# Editing a minibinder against a DUF29 domain-containing protein

The target was a DUF29 domain-containing protein from Chroococcales.

Target sequence: MNSYSSDYYAWTKKQVDLLKLRRFEQVDWDNLIEEIEELGNSRENALESYLERLLEHLLKLSYWESEKTYCTRNWKAEIRNFREQIKKIIRKNPALKNKIEPIWTEIYPVRISVMRELFTIPDRAEISLNNALSDDWFPD

Starting binder: DPELDRLADAVIRNFQALKRGVREMKARMAAGGQTDEDKDRDFAENDRLYAATMRALRALLDYRANN

Predicted complex (target, then binder):
Amino acid sequence: MNSYSSDYYAWTKKQVDLLKLRRFEQVDWDNLIEEIEELGNSRENALESYLERLLEHLLKLSYWESEKTYCTRNWKAEIRNFREQIKKIIRKNPALKNKIEPIWTEIYPVRISVMRELFTIPDRAEISLNNALSDDWFPD
Amino acid sequence: DPELDRLADAVIRNFQALKRGVREMKARMAAGGQTDEDKDRDFAENDRLYAATMRALRALLDYRANN
Repeated sequence: MNSYSSDYYAWTKKQVDLLKLRRFEQVDWDNLIEEIEELGNSRENALESYLERLLEHLLKLSYWESEKTYCTRNWKAEIRNFREQIKKIIRKNPALKNKIEPIWTEIYPVRISVMRELFTIPDRAEISLNNALSDDWFPD
Repeated sequence: DPELDRLADAVIRNFQALKRGVREMKARMAAGGQTDEDKDRDFAENDRLYAATMRALRALLDYRANN
């Protein structure tokens, strides 16, 4: 599997290693508990996935010119579905509304990088969160 | 201390299972095609993994505090 690293992933591995070595006094218990609580936020994790899929499809519709002729109808249908799923999960979990903007900020550069493996995306490309969540907005 | 070892190993196993469960749920969502029932099943499984991880963590921390 492709590896990538950040201070966060290194920190997580360190906590597991300290547990394996039984060095409990060195374990960052408060932040480990917080990490476990975040992992257990299944609905927030689902919201993140829907936002990622939405952004990917908006990028496809905006920039994947070679596929656009044959895929536009399908991509628009998927965008409408992801918007509906986001609205559904927020309706069932209203407190998650405050998580949308932080999640979008976090996923945006990663999704741009991932999608650039498939098609050209201009350096100045921008899809705003407001447009992404607007039911009648499609790029063009 | 074999009880301490068992409790620490349970925390490690459950934490890793929880991390994998969340990763796998995200991958299934990315692949698409899930029904609402499929999604609810993923939520329930990850809720179970979270609860198991917290139980293991509490058991370890309680044991250390009393021993």

All structures and outcomes here were computed rather than measured, so experiments might disagree.

## Along the two helices

The first variant combined Lys19Met in the binder's first helix with Lys39Val in its second. Lys19 had rested against the target's Thr12 and Leu39, while Lys39 hydrogen-bonded to target Tyr50 and Gln85. The modelled interface improved, making this the running best. Met19 kept the Thr12 contact, and Val39 only grazed Tyr50. An uncharged methionine may have suited the largely nonpolar patch around Thr12, though either edit could have been responsible.

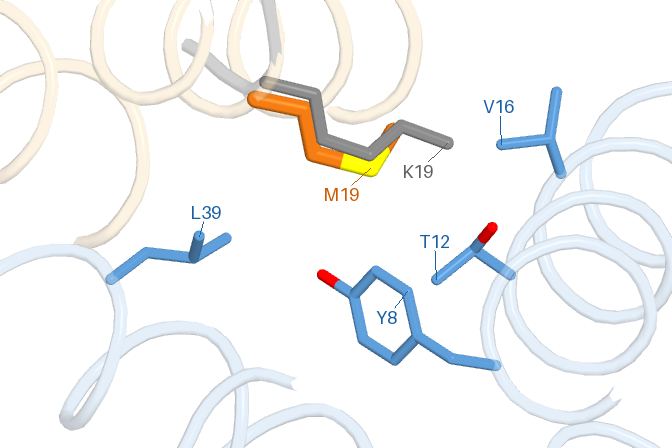
Lys19Met near target Thr12, Val16 and Leu39, with the old side chain gray, the new one orange and target residues blue. The close-ups each come from a single predicted structure, whose polar contacts are dashed; the discussion ignores those that don't recur across predictions.

Next came Lys26Glu and Asp38Glu. Lys26 had brushed the target's Asn45 and Ser49, and Asp38 had no lasting partner. The variant scored about level with the running best and was not kept. Glu26 just reached target Tyr4 and Glu38 remained unengaged, suggesting that neither side chain contributed much.

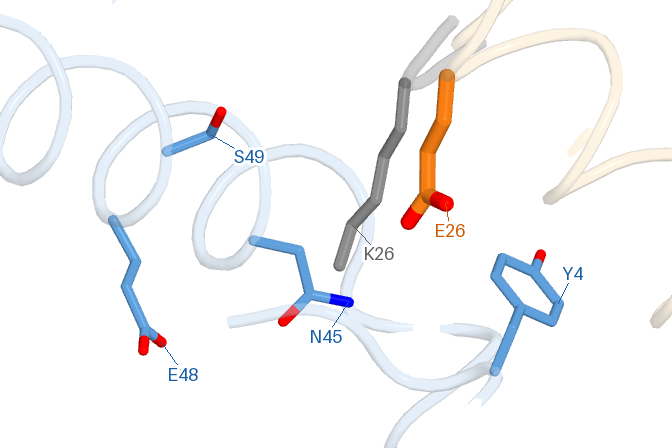
Lys26Glu with target Tyr4, Asn45, Glu48 and Ser49.

Leu18His and Phe43Asp made two hydrophobic positions polar. Leu18 had leaned on target Leu39, and Phe43 had covered target Ser42, Arg43 and Ala46. The modelled interface deteriorated sharply. His18 hydrogen-bonded to Leu39's backbone, while Asp43 formed a hydrogen bond with Ser42 and a salt bridge with Arg43 but lost Ala46. Polar groups must shed water to enter an interface, and the new bonds probably failed to repay that cost.

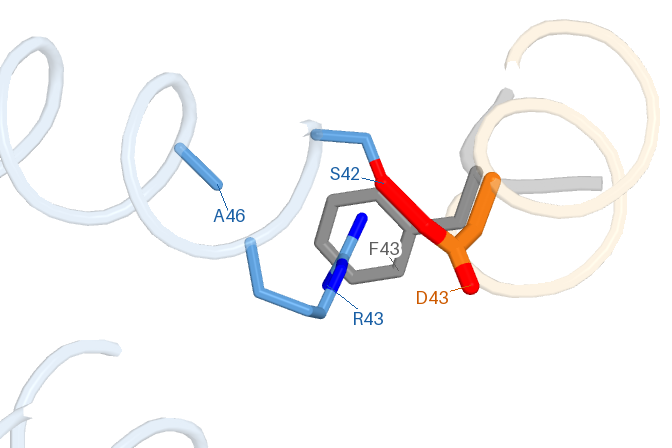
Phe43Asp beside target Ser42, Arg43 and Ala46.

Ala8Ser added a hydroxyl where the binder met target Arg22 and Phe24, while Leu18Phe enlarged the residue on target Leu39. This pair scored below the running best. Ser8 kept alanine's neighbours and Phe18 additionally reached target Ile36, but the binder's Phe15 lost touch with Leu39. The new ring may have crowded Phe15, or the hydroxyl may have fitted poorly.

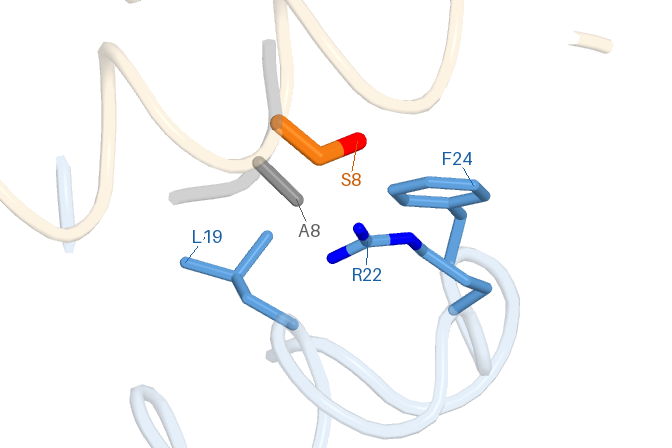
Ala8Ser among target Leu19, Arg22 and Phe24.

## Around the target's Ser42 and Ala46

Met29Phe changed a residue lying across target Ala46, Ser49 and Tyr50, and Asp40Glu lengthened one paired with target Lys92. The variant scored above the running best, and both edits were carried forward. Phe29 settled against target Asn45 and Ala46, and Glu40 preserved the salt bridge. The binder's Asn46 also gained contact with target Ser42 and a hydrogen bond to target Leu39's backbone, so the pair may have seated this whole stretch more snugly.

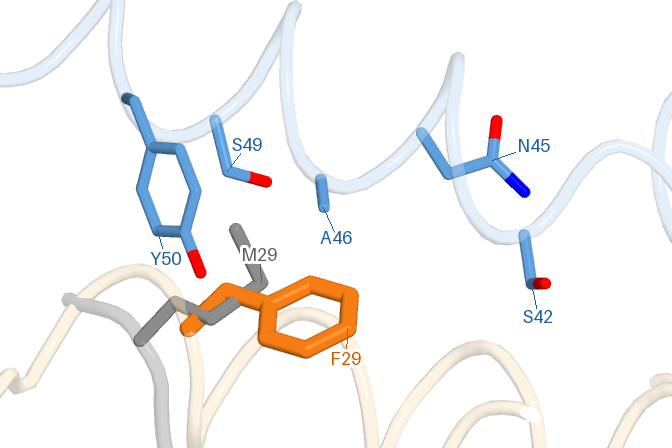
Met29Phe with target Asn45, Ala46, Ser49 and Tyr50.

Ala8Asp, Phe43Asp and Asn46Leu arrived together. Ala8 had touched target Arg22 and Phe24, Phe43 had covered the Ser42 patch, and Asn46 had bonded to target Leu39's backbone. The result fell far below the running best. No reliable bound arrangement emerged, leaving the new contacts unknown. Placing charges at packed sites was a plausible cause, as was removing the hydrogen-bonding amide.

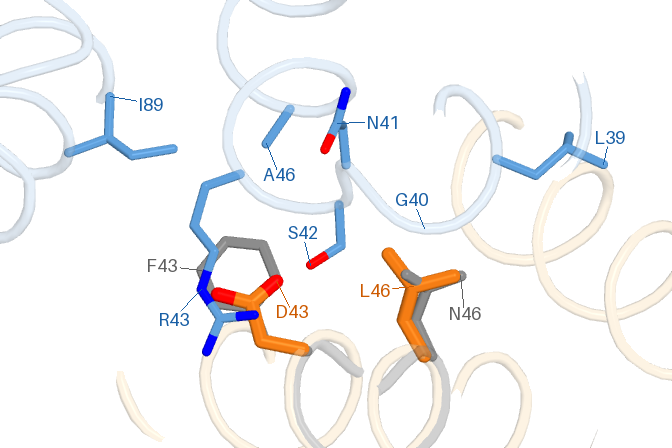
Asn46Leu and Phe43Asp overlaid on the earlier design's pose, near target Leu39, Ser42, Arg43 and Ala46.

Leu4Glu, Leu18Lys and Phe43His replaced side chains that had sat on target Phe24, Leu39 and the Ser42 patch, respectively. The modelled interface deteriorated severely, and the binder could not be placed with confidence. Losing hydrophobic packing at such widely separated sites probably left too little to hold it in position.

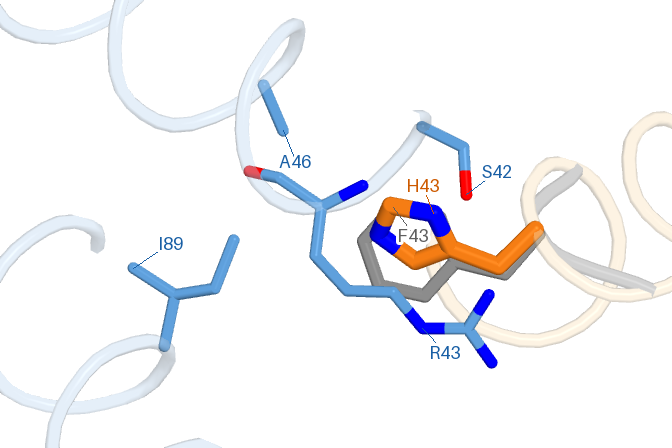
Phe43His overlaid on the earlier design's pose, with target Ser42, Arg43, Ala46 and Ile89.

Another variant paired Phe43Leu with Asn46Tyr, exchanging residues that had both touched target Ser42. It scored far below the running best, with no trustworthy placement of the binder. Leucine may have been too small to replace the ring, or tyrosine too bulky for the space where asparagine met the target's backbone.

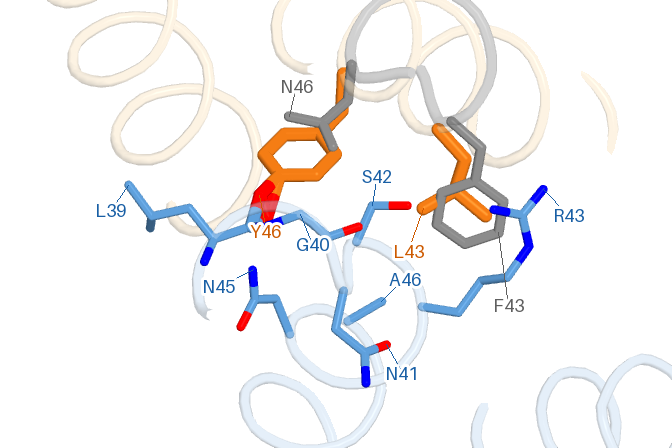
Phe43Leu and Asn46Tyr with target Leu39, Gly40, Ser42, Arg43 and Ala46.

## From the target's Thr12 to Leu39

Leu18Lys put a charge on the residue facing target Leu39, while Leu60Phe enlarged one touching target Phe24. A large deterioration of the modelled interface followed. Phe60 reached target Trp29 as well as Phe24. Lys18 hydrogen-bonded to Leu39's backbone, but the binder's Asn46 lost its own bond there. Partly burying lysine's charge was a likely cost, although the larger ring could also have contributed.

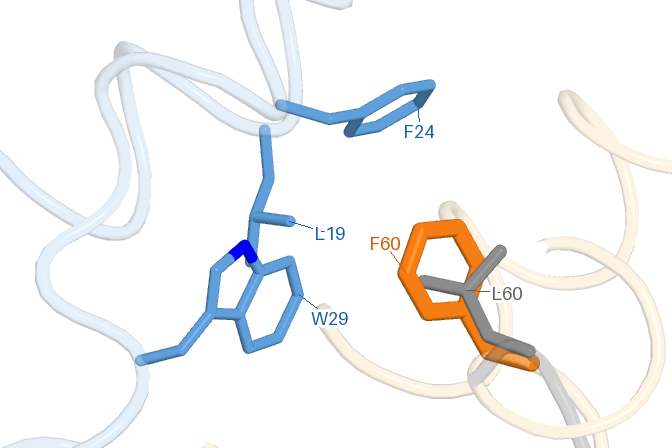
Leu60Phe beside target Leu19, Phe24 and Trp29.

Leu4Met, Gln16Glu and Met25Phe altered first-helix residues that had contacted target Phe24, Val16 and Ser42, respectively. Together they scored below the running best. Met4 stayed on Phe24, but Glu16 only skimmed target Val16 and Lys20, and Phe25 hardly met Ser42. Looser packing may explain the decline, with no salt bridge to Lys20 forming in compensation.

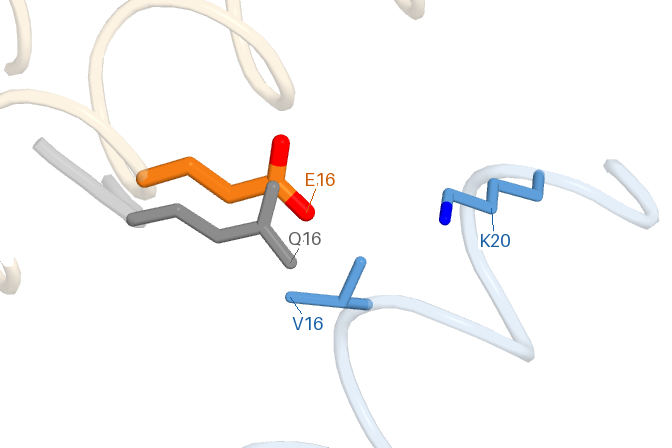
Gln16Glu near target Val16 and Lys20.

Phe15Asn removed a ring nestled among target Val16, Leu32, Ile36 and Leu39, and Asp36Ser removed the charge paired with target Lys88. The modelled interface deteriorated greatly. Asn15 made only glancing contacts, and Ser36 scarcely reached Lys88. A small amide probably left the hydrophobic patch underfilled, and the lost salt bridge may have added to the damage.

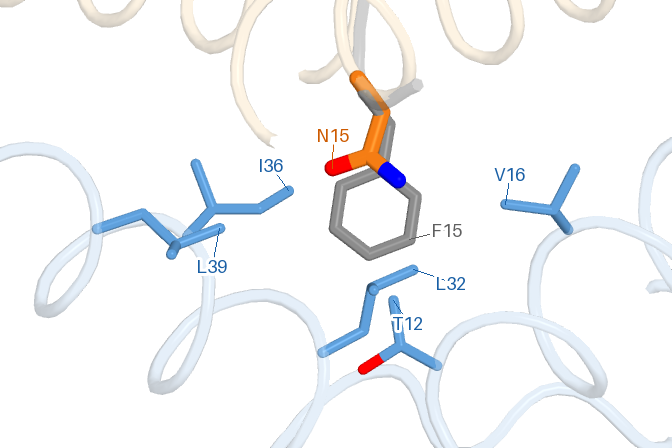
Phe15Asn among target Thr12, Val16, Leu32, Ile36 and Leu39.

Gly33Thr, Leu49Gln and Leu57Val came next. Of the old residues, only Leu57 had consistently touched the target, at Trp29 and Ile33. The modelled interface improved, and all three edits entered the running best. Val57 kept the same partners, while Thr33 and Gln49 found no stable ones. Elsewhere, binder Phe15 reached target Thr12, binder Leu18 reached target Ile36, and the backbone of binder Gly32 hydrogen-bonded to target Asn81. A subtle repositioning may have helped, since contacts at the edited sites did not explain the gain.

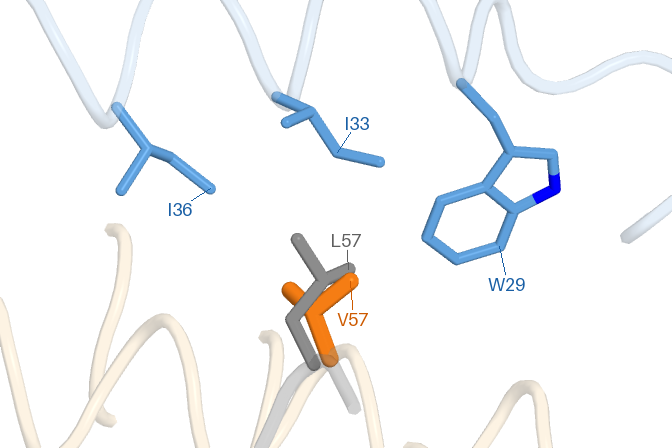
Leu57Val beside target Trp29, Ile33 and Ile36.

## The binder's loop and flanking helices

Ala8Ser returned, this time with Gly32Gln. Ala8 had sat against target Arg22 and Phe24, and Gly32 had supplied the loop's bond to target Asn81. The variant scored below the running best. Ser8 gained hydrogen bonds to Arg22 and target Leu19's backbone, but Gln32 lost the Asn81 bond and merely brushed target Phe82. Glycine allows backbone shapes that other residues resist, and the loop may have depended on that freedom.

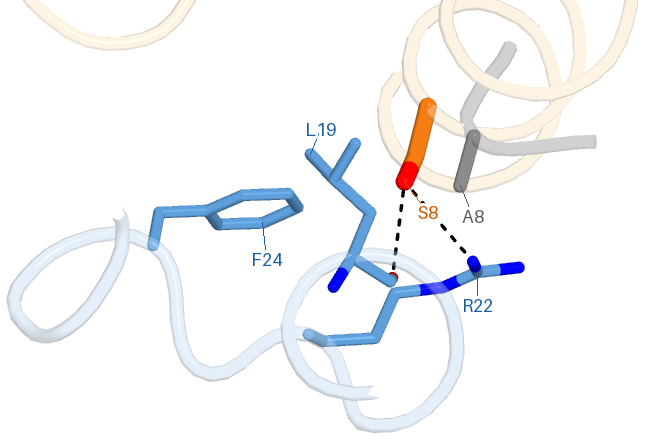
Ala8Ser with target Leu19, Arg22 and Phe24.

Leu18Asn and Met19Leu changed adjacent residues, the former on target Ile36 and Leu39, the latter on target Thr12. The modelled interface held roughly steady, and the running best stayed. Asn18 retained only Leu39, while Leu19 spread across target Tyr8, Thr12 and Leu39. That broader packing may have offset a loss at position 18, or a small neutral residue may simply have been tolerable there.

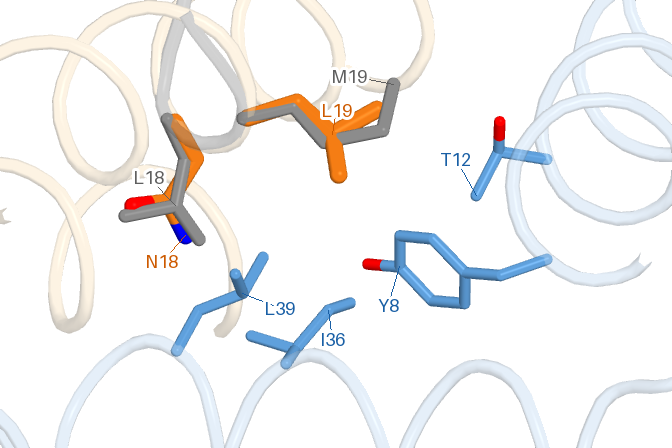
Met19Leu and Leu18Asn with target Tyr8, Thr12, Ile36 and Leu39.

Ala30Phe enlarged the residue touching target Arg53, while Leu61Val shortened one resting on target Trp29. Here the modelled interface deteriorated. Phe30 stayed against Arg53 and added a hydrogen bond through its own backbone, but Val61 had no persistent contact. Losing the reach to Trp29 may have outweighed anything gained near the loop.

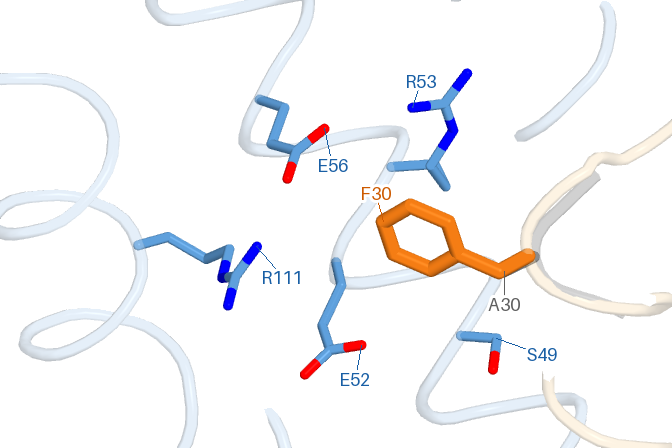
Ala30Phe near target Ser49, Glu52, Arg53 and Glu56.

Phe29Met restored the original methionine, alongside Val39Trp. Phe29 had lain against target Asn45, Ala46 and Tyr50, with Val39 just brushing Tyr50. The combination scored below the running best. Met29 traded Asn45 for target Ser49, and Trp39, for all its size, still only grazed Tyr50. The binder also lost its Ala30 contact with target Arg53 and its loop bond to target Asn81, suggesting that this end had shifted unfavorably.

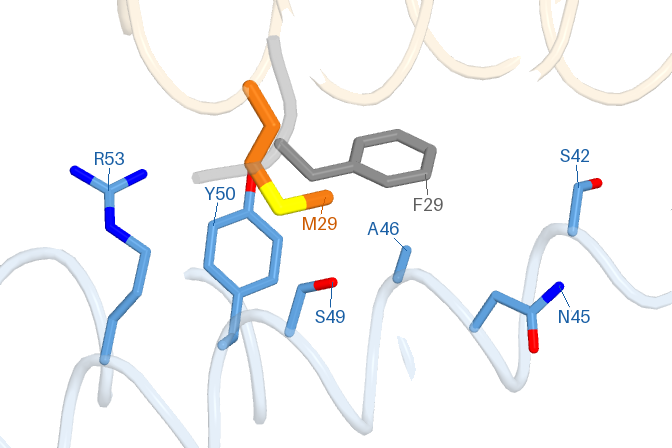
Phe29Met with target Asn45, Ala46, Ser49 and Tyr50.

Ala8Asp introduced a charge beside target Arg22 and Phe24, while Asp36Trp replaced the salt-bridge partner of target Lys88. The variant landed far below the running best, and its position on the target was too uncertain to read contacts. Aspartate may have been hard to accommodate against Phe24, even with arginine nearby, and tryptophan could not have preserved the salt bridge.

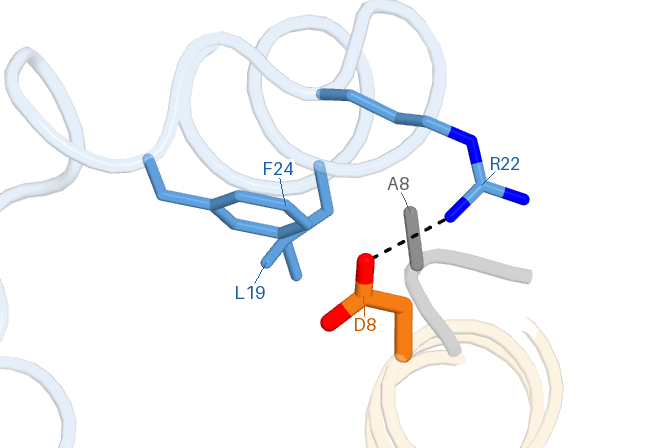
Ala8Asp with target Leu19, Arg22 and Phe24.

Leu4Ile, Leu18Arg and Ala30Trp spanned the first helix. Leu4 had touched target Phe24, Leu18 target Ile36 and Leu39, and Ala30 target Arg53. The modelled interface deteriorated steeply. Ile4 kept Phe24, Arg18 hydrogen-bonded to Ile36's backbone, and Trp30 lay against target Glu52 and Arg53, but the loop's bond to target Asn81 vanished. A long, charged side chain at position 18 was again a likely burden, perhaps compounded by bulk beside the loop.

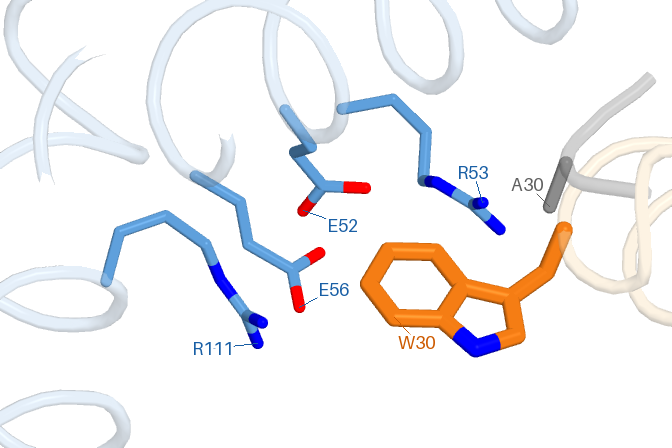
Ala30Trp near target Glu52, Arg53, Glu56 and Arg111.

## The whole interface

The overall best design carried Lys19Met, Met29Phe, Gly33Thr, Lys39Val, Asp40Glu, Leu49Gln and Leu57Val. It scored far above the start, and its interface was predicted with confidence.

Final binder: DPELDRLADAVIRNFQALMRGVREMKARFAAGTQTDEDVERDFAENDRQYAATMRAVRALLDYRANN

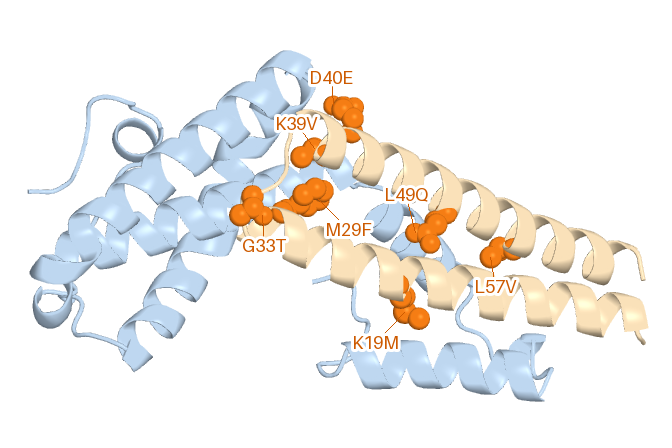
The final complex, with the target pale blue, the binder pale orange and side chains that differ from the start shown as orange spheres.

Because edits always came in groups, the preferences of single positions remain inferences. The predictions favored a hydrophobic centre, with binder Phe15 against target Val16, Leu32 and Ile36, Leu18 against target Ile36 and Leu39, and Phe43 across target Ser42, Arg43 and Ala46. Every variant replacing either phenylalanine scored far lower. The binder's Tyr50, Thr53 and Met54 also gathered around target Ile36, but were never varied.

On either side, the predictions favored nonpolar residues of suitable reach. Binder Leu4, a small Ala8 and Leu60 met target Phe24, Val57 and Leu61 met target Trp29, Met19 met target Thr12, and Phe29 lay over target Ala46. The best model also kept hydrogen bonds from binder Asn46 and the backbone of Gly32. Its charges complemented the target's, with acidic binder residues at 5, 9, 36, 40 and 47 facing arginines and lysines, and binder Arg64 facing target Glu25.

The predictions disfavored variants with serine or aspartate at binder position 8, charged or aromatic residues at 18, or large rings at 30. Several of these gained hydrogen bonds and still scored lower, so the models favored keeping the close nonpolar fit over trading it for new polar contacts.